Editing a minibinder against a bacterial transposase

The target is a bacterial transposase, or possibly one domain of it.

Target sequence: MSANHTNSVVSTQKRMLGDISVAKNIYIACGYTDMRKSIDGLAAIILQQFKMDPFQSALFLFCGKRCNRIKALLWEKDGFVLLYKRLENGSFRWPRNESDLKVISWQQFRWLMEGLAIEQKSSILPAKKGAFC

Starting binder sequence: MKKKEFKKIIEKFLSSKNPYKLVKFEIDDNTTIFSLKRGKDSAELEIELPPKITREKLKRALKLFALFVNDEIEKKQ

Co-folded model of the target and the binder:
Amino acid sequence: MSANHTNSVVSTQKRMLGDISVAKNIYIACGYTDMRKSIDGLAAIILQQFKMDPFQSALFLFCGKRCNRIKALLWEKDGFVLLYKRLENGSFRWPRNESDLKVISWQQFRWLMEGLAIEQKSSILPAKKGAFC
Amino acid sequence: MKKKEFKKIIEKFLSSKNPYKLVKFEIDDNTTIFSLKRGKDSAELEIELPPKITREKLKRALKLFALFVNDEIEKKQ
């Protein structure tokens, strides 16, 4: 997210949701991720594929091929926390036309959890071509 | 912190207006795994925690989990 324009929104979200300061940043891994991977496998993806430090205060989001399963990896100073969510019906609108990490805001995270696309406006290059899972 | 205490905290978190129910709870030396399910067909969440997690860290992980269920658990009803 652009810290300058969405900073106040993120701050408001933190106050409304209590202590979500568990993570300073939210990263979304575009494209497919093998949902059989657990903590070590996902941390390896962050380090080896995306060349980022998995031991930072960040929430890393991954989605499976069918877009009905996500995993979220969070480093806290004493270890990782792994969250897995599977939808019985419906799917997440996950960005899949790139193979990079993307920084998103907490508002975009909430849209994603409600089944909405993370691109609502302000994007200079909307991912219309094949953006839908 | 041990299995009974973990389970009590999780069940207390879920006992009010939380639509999720605890369906799986496992502890070993390296991880604590519990699975929560909303109804039969809506959604399933699984949380994997580090070993030696404190009560405070478990409560924080449950608050993060609440973000994944569209904030319904955090709202005062």

All structures here are computer models, and every effect on binding is predicted from them rather than measured.

Variant T54S gives about the same predicted affinity as the starting design. Binder Thr54 sits in a loop with no steady target contact, and serine makes none either, so the lost methyl group seems to matter little. The starting design remains the best design so far.

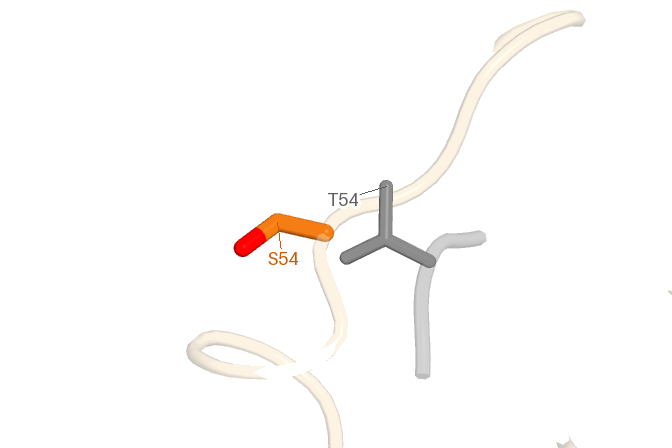
T54S, with no target residue close enough to draw; close-ups show the old side chain in gray, the new one in orange and target residues in blue. Here and below, any dashes link polar atoms that lie close in one sampled model; the text goes by what most predictions agree on, which may be fewer bonds.

In the L67W variant, the binder's predicted hold on the target is essentially unchanged. Leu67, in the binder's second helix, packs against target Ile20 and Trp106. Tryptophan trades Ile20 for Phe109 and Arg110 and hydrogen-bonds to Arg110 through the backbone, while binder Asn70 also bonds to that arginine. The large ring fits, but the added contacts bring no clear benefit, and the edit is dropped.

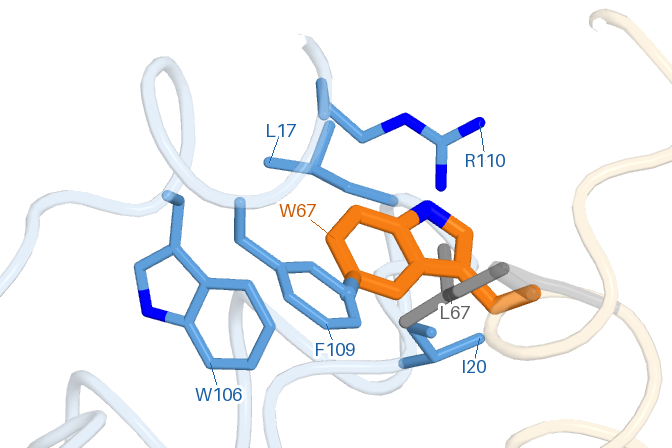
L67W with target Leu17, Ile20, Trp106, Phe109 and Arg110.

Introduced into the best design so far, E56K is predicted to preserve binding. Neither glutamate nor lysine at this second-helix position has a lasting target contact, which probably explains why reversing the charge is tolerated, even though the pose shifts. Glu56 stays.

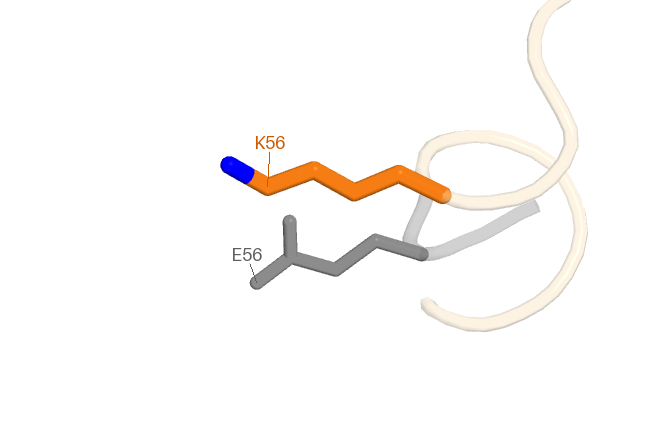
E56K, with no target residue near enough to be drawn.

Versus the best design so far, L67I is predicted to bind about equally well. Isoleucine contacts target Phe109 in place of Ile20 and Trp106. The pose moves, with binder Phe68 losing target Phe109 and binder Lys57 reaching target Glu76. Position 67 appears to accept hydrophobic side chains of quite different shapes, and leucine is retained.

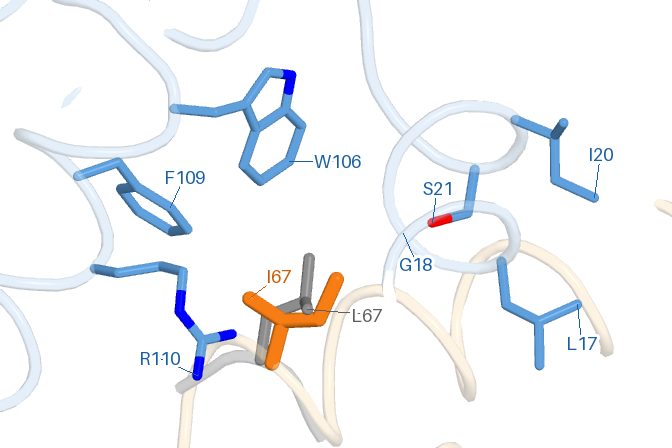
L67I among target residues including Ile20, Trp106 and Phe109.

The binder bearing E46D is expected to stick to the target about as well as the best design so far. Glu46, in the binder's third strand, only grazes target Leu82, whereas aspartate forms a backbone-to-backbone hydrogen bond with it. Binder Lys57 again picks up target Glu76. A main-chain bond needs no particular side chain, which may be why the shorter acid serves equally well. It is not carried forward.

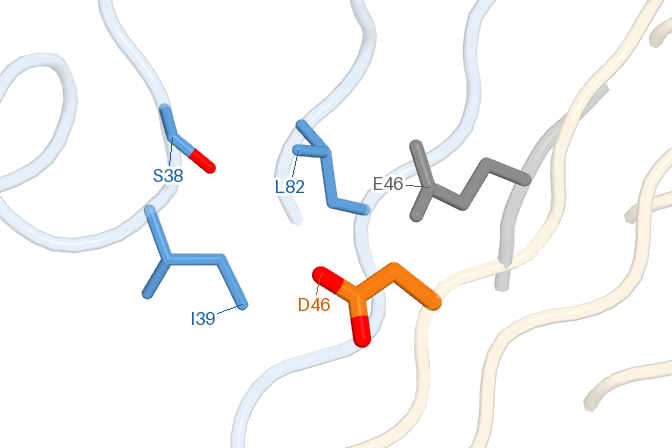
E46D with target Ser38, Ile39 and Leu82, the old binder overlaid on the new pose.

Variant K57F leaves predicted affinity about level. Lys57, in the binder's second helix, lies against target Asp78 and forms a salt bridge with it. Phenylalanine gives that up and rests on target Glu76, Gly79 and Val81. The new packing plausibly offsets the lost charge pair, and Lys57 stays.

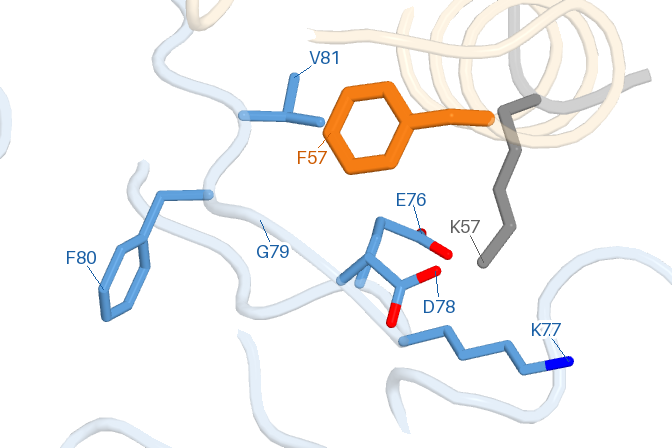
K57F beside the target stretch from Glu76 to Val81.

In the E44Q variant, the modelled hold on the target is much the same. Glu44, in the binder's third strand, just brushes target Tyr84. Glutamine packs against that tyrosine and pairs with its backbone, and binder Leu64 gains target Val22. The acid has no salt bridge in this pose, so neutralizing it may cost little. The starting design is still the best design so far.

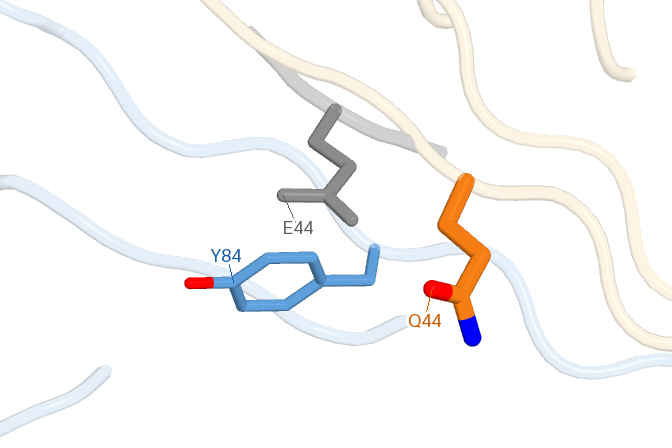
E44Q with target Tyr84, the old binder overlaid on the new pose.

Built into the best design so far, V69A is predicted to tighten binding. Val69, in the loop after the binder's second helix, only skims target Lys85, and alanine has no steady contact. The changes lie nearby: binder Phe68 trades its packing on target Lys85 for Leu59, and Ile73, in the binder's third helix, gains target Leu87 and Ser91. The smaller side chain may let its neighbors settle more closely onto the target. V69A is kept, and the next variants build on it.

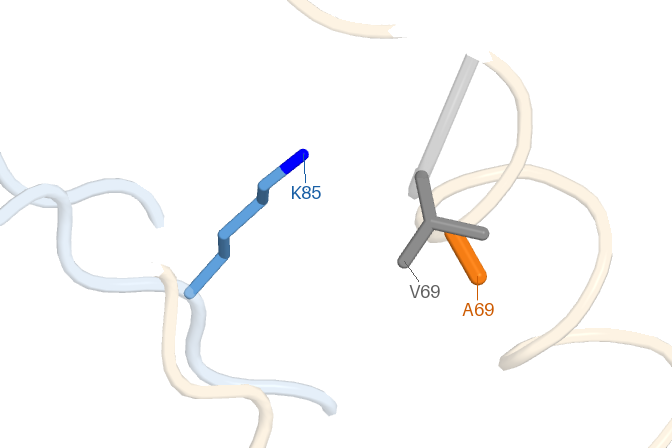
V69A next to target Lys85.

Compared with the best design so far, R60H is predicted to bind worse. In the V69A design, Arg60 of the binder's second helix forms a salt bridge with target Glu76. Histidine, shorter and mostly uncharged, hardly reaches it. Binder Phe68 also loses target Leu59 and Leu61 while regaining Lys85, and binder Leu45 loses target Leu83. The salt bridge may help seat the helix, and Arg60 is retained.

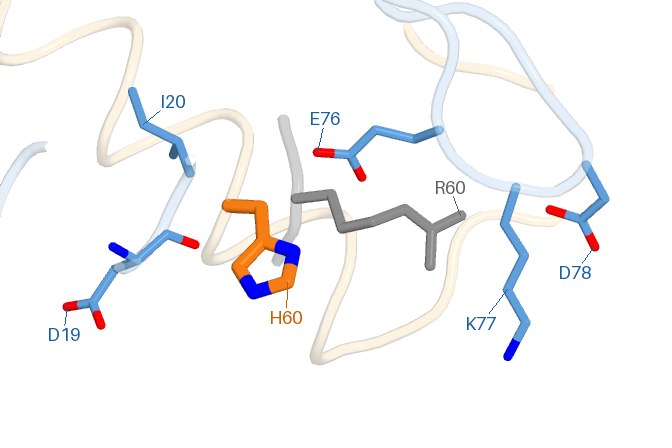
R60H with target Asp19, Ile20, Glu76, Lys77 and Asp78.

The binder bearing F68I is expected to stick less well than the best design so far. Phe68, at the end of the binder's second helix, fills a hydrophobic pocket formed by target Leu59, Leu61, Ile70, Ala72, Leu83, Phe109 and Met113. Isoleucine keeps the last three and a backbone hydrogen bond to target Lys85, which it also packs against, but misses the rest. Binder Ile73 loses target Ser91 too. Isoleucine is probably too short to fill the pocket, and the edit is dropped.

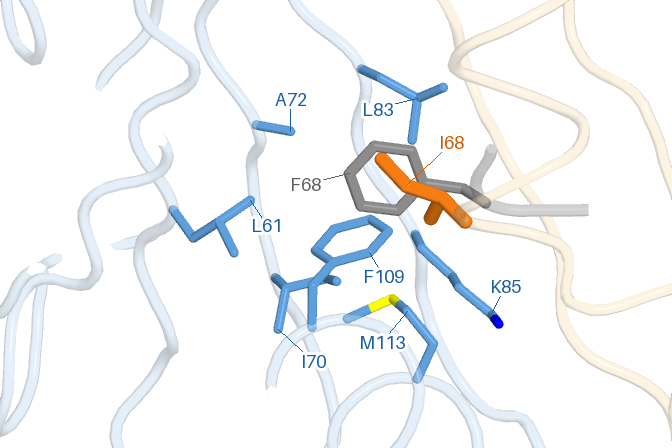
F68I with target Leu61, Ile70, Ala72, Leu83, Lys85, Phe109 and Met113.

Variant E48D comes out about even in predicted affinity. Both acids at this third-strand position pack on target Ile39, but the backbone partner changes from target Leu82 to Phe80. Binder Glu44 likewise moves from target Arg86 to Tyr84, with binder Ser42 taking over Arg86. The strand appears to slide by two residues, exchanging one backbone pairing for a comparable one. Glu48 stays.

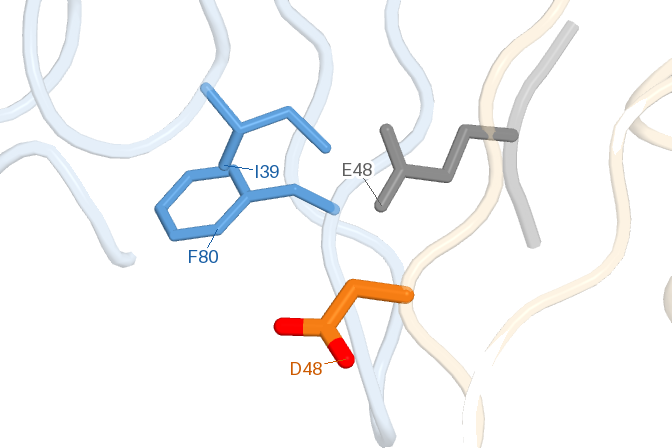
E48D with target Ile39 and Phe80, the old binder overlaid on the new pose.

In the E44R variant, the predicted hold on the target is weaker. In the V69A design, binder Glu44 has both a backbone hydrogen bond and a salt bridge to target Arg86. Arginine keeps only the backbone bond, the pose shifts, and binder Ile73 comes away from target Leu87, Ser91 and Phe92. Replacing an attraction with like charges is a likely cause; the tolerated E44Q added no positive charge and had no salt bridge to break. Glu44 is retained.

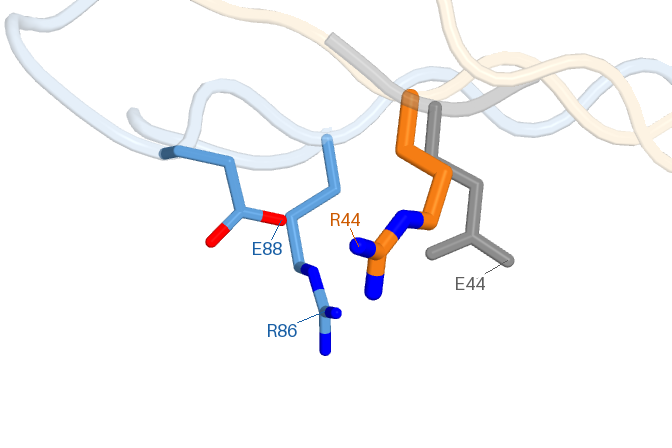
E44R with target Arg86 and Glu88.

Placed in the best design so far, I73E is predicted to leave binding about as it is. Binder Ile73 packs against target Leu87, Ser91, Phe92, Met113, Glu114 and Gly115, while glutamate abandons that patch for target Leu17. The contacts do not explain why so large a change costs so little. The edit is not adopted.

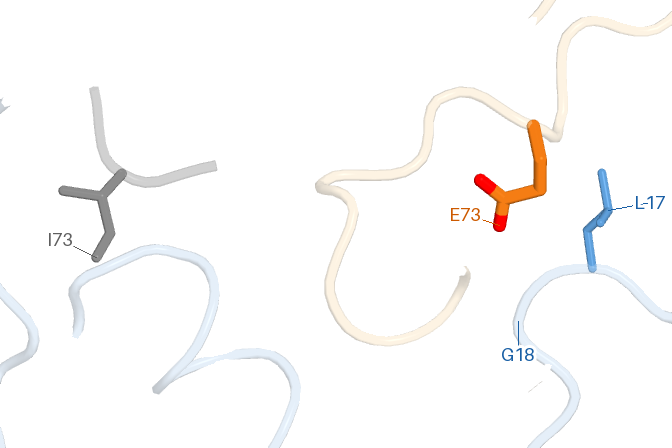
I73E with target Leu17 and Gly18, the old binder overlaid on the new pose.

Versus the best design so far, F68L is predicted to bind far worse. Of the pocket that binder Phe68 fills, leucine touches only target Leu83 and Phe109, though the backbone bond to Lys85 survives. The pose shifts and the third strand slips, leaving binder Glu48 near the like charge of target Asp40. Together with F68I, this suggests that the pocket needs the reach and flat shape of the ring as well as hydrophobicity. Phe68 stays.

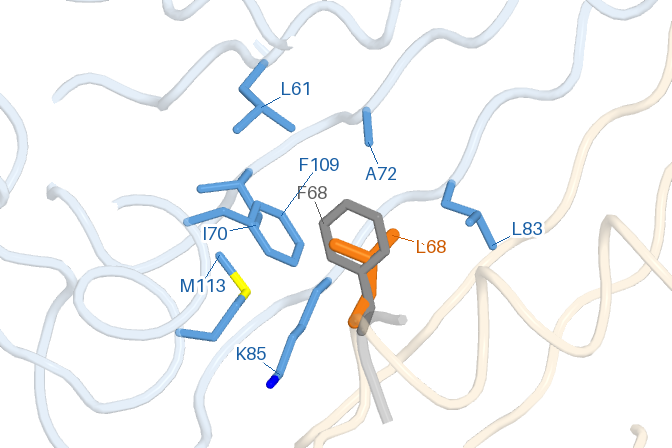
F68L with target Leu61, Ile70, Ala72, Leu83, Lys85, Phe109 and Met113.

The binder bearing L64R is expected to stick far less well than the best design so far. Leu64, one helical turn before binder Phe68, lies on target Leu59, Val81 and Leu83. With arginine, the modelling finds no reliable placement for the binder, so its contacts cannot be described. Burying a long, charged side chain against this nonpolar surface is probably too costly, and the edit is discarded.

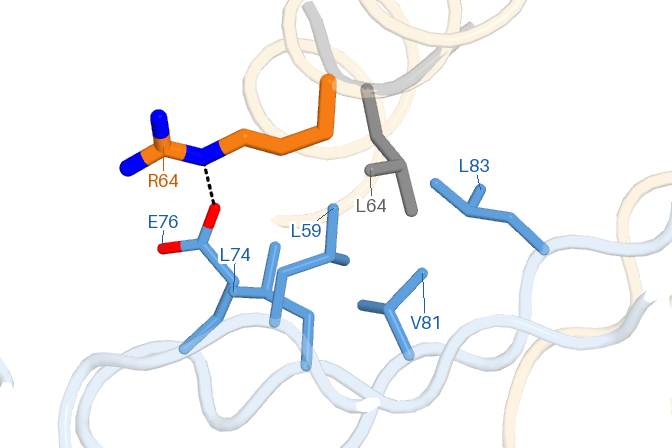
L64R with target Leu59, Leu74, Glu76, Val81 and Leu83.

Variant K63R shows no clear change in predicted affinity. Lys63, in the binder's second helix, has no steady target contact. Arginine only grazes target Leu17, Gly18 and Asp19, and binder Ile73 loses target Ser91. The swap preserves the charge at what seems to be the rim of the interface, and it is not kept.

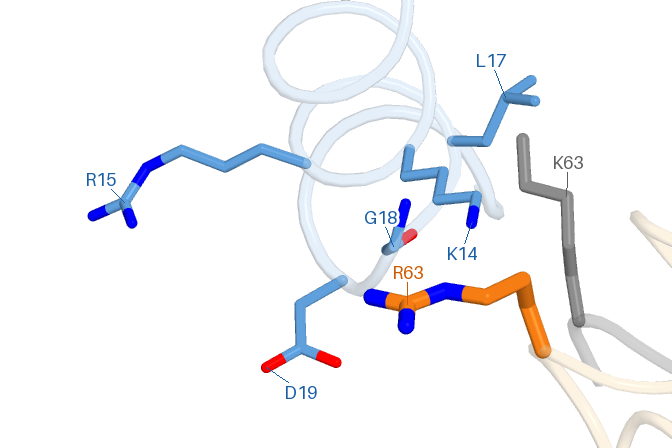
K63R with target Lys14, Arg15, Leu17, Gly18 and Asp19.

In the L45F variant, the predicted hold on the target is far stronger. Leu45, in the binder's third strand, packs against target Leu83 and Lys85, and phenylalanine has the same partners. Binder Glu74 gains packing and a salt bridge with target Lys85, while binder Leu49 loses target Val81. The broader ring may cover the leucine and the lysine's hydrocarbon stem more fully, and perhaps positions the lysine for Glu74, though the contacts alone do not establish why the gain is so large. L45F is kept.

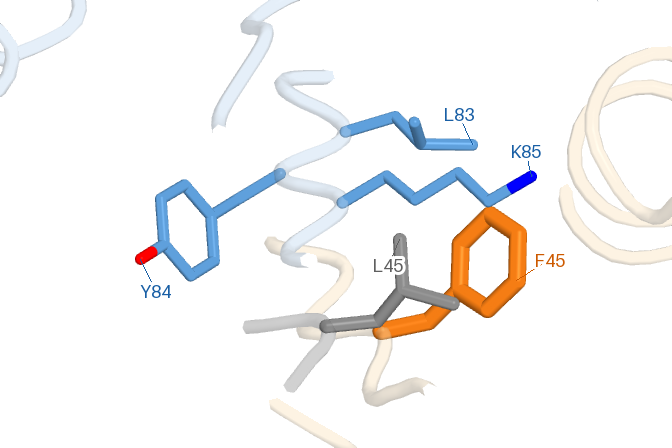
L45F with target Leu83, Tyr84 and Lys85.

The best design overall carries V69A and L45F. It is predicted to bind far better than the starting design, and its interface is modelled with confidence.

Final binder sequence: MKKKEFKKIIEKFLSSKNPYKLVKFEIDDNTTIFSLKRGKDSAEFEIELPPKITREKLKRALKLFALFANDEIEKKQ

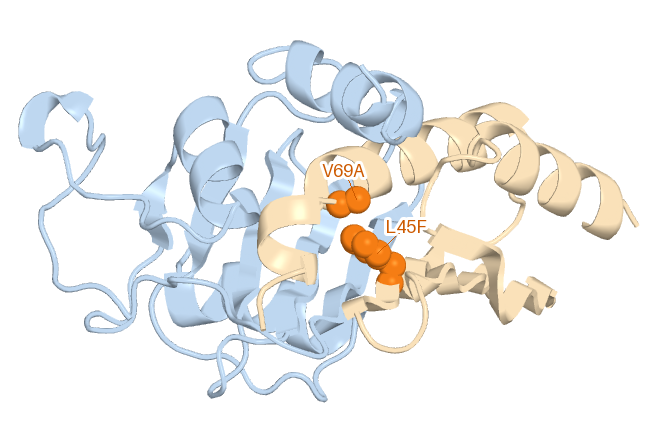
The whole final complex, with the target in pale blue, the binder in pale orange and the side chains that differ from the start as orange spheres.

Against this target, the predictions favor a binder that pairs a strand with the target backbone from Leu82 to Glu88 and lays a helix over the adjoining hydrophobic surface. They favor phenylalanine at binder position 68 for the pocket between target Leu61 and Phe109, leucine at 64 on target Leu59 and Leu83, and phenylalanine at 45 over target Leu83 and Lys85. A small alanine is preferred at binder position 69, while 67 accepts varied hydrophobic side chains.

Around that core, the predictions favor complementary charges: binder Arg60 with target Glu76, binder Glu44 with target Arg86, and possibly binder Glu74 with target Lys85, a pair never tested on its own. Binder positions 46, 48, 54, 56, 57, 63 and 73 tolerate the substitutions tried. They disfavor smaller aliphatic side chains at binder position 68, arginine at 64 or 44, and histidine in place of Arg60.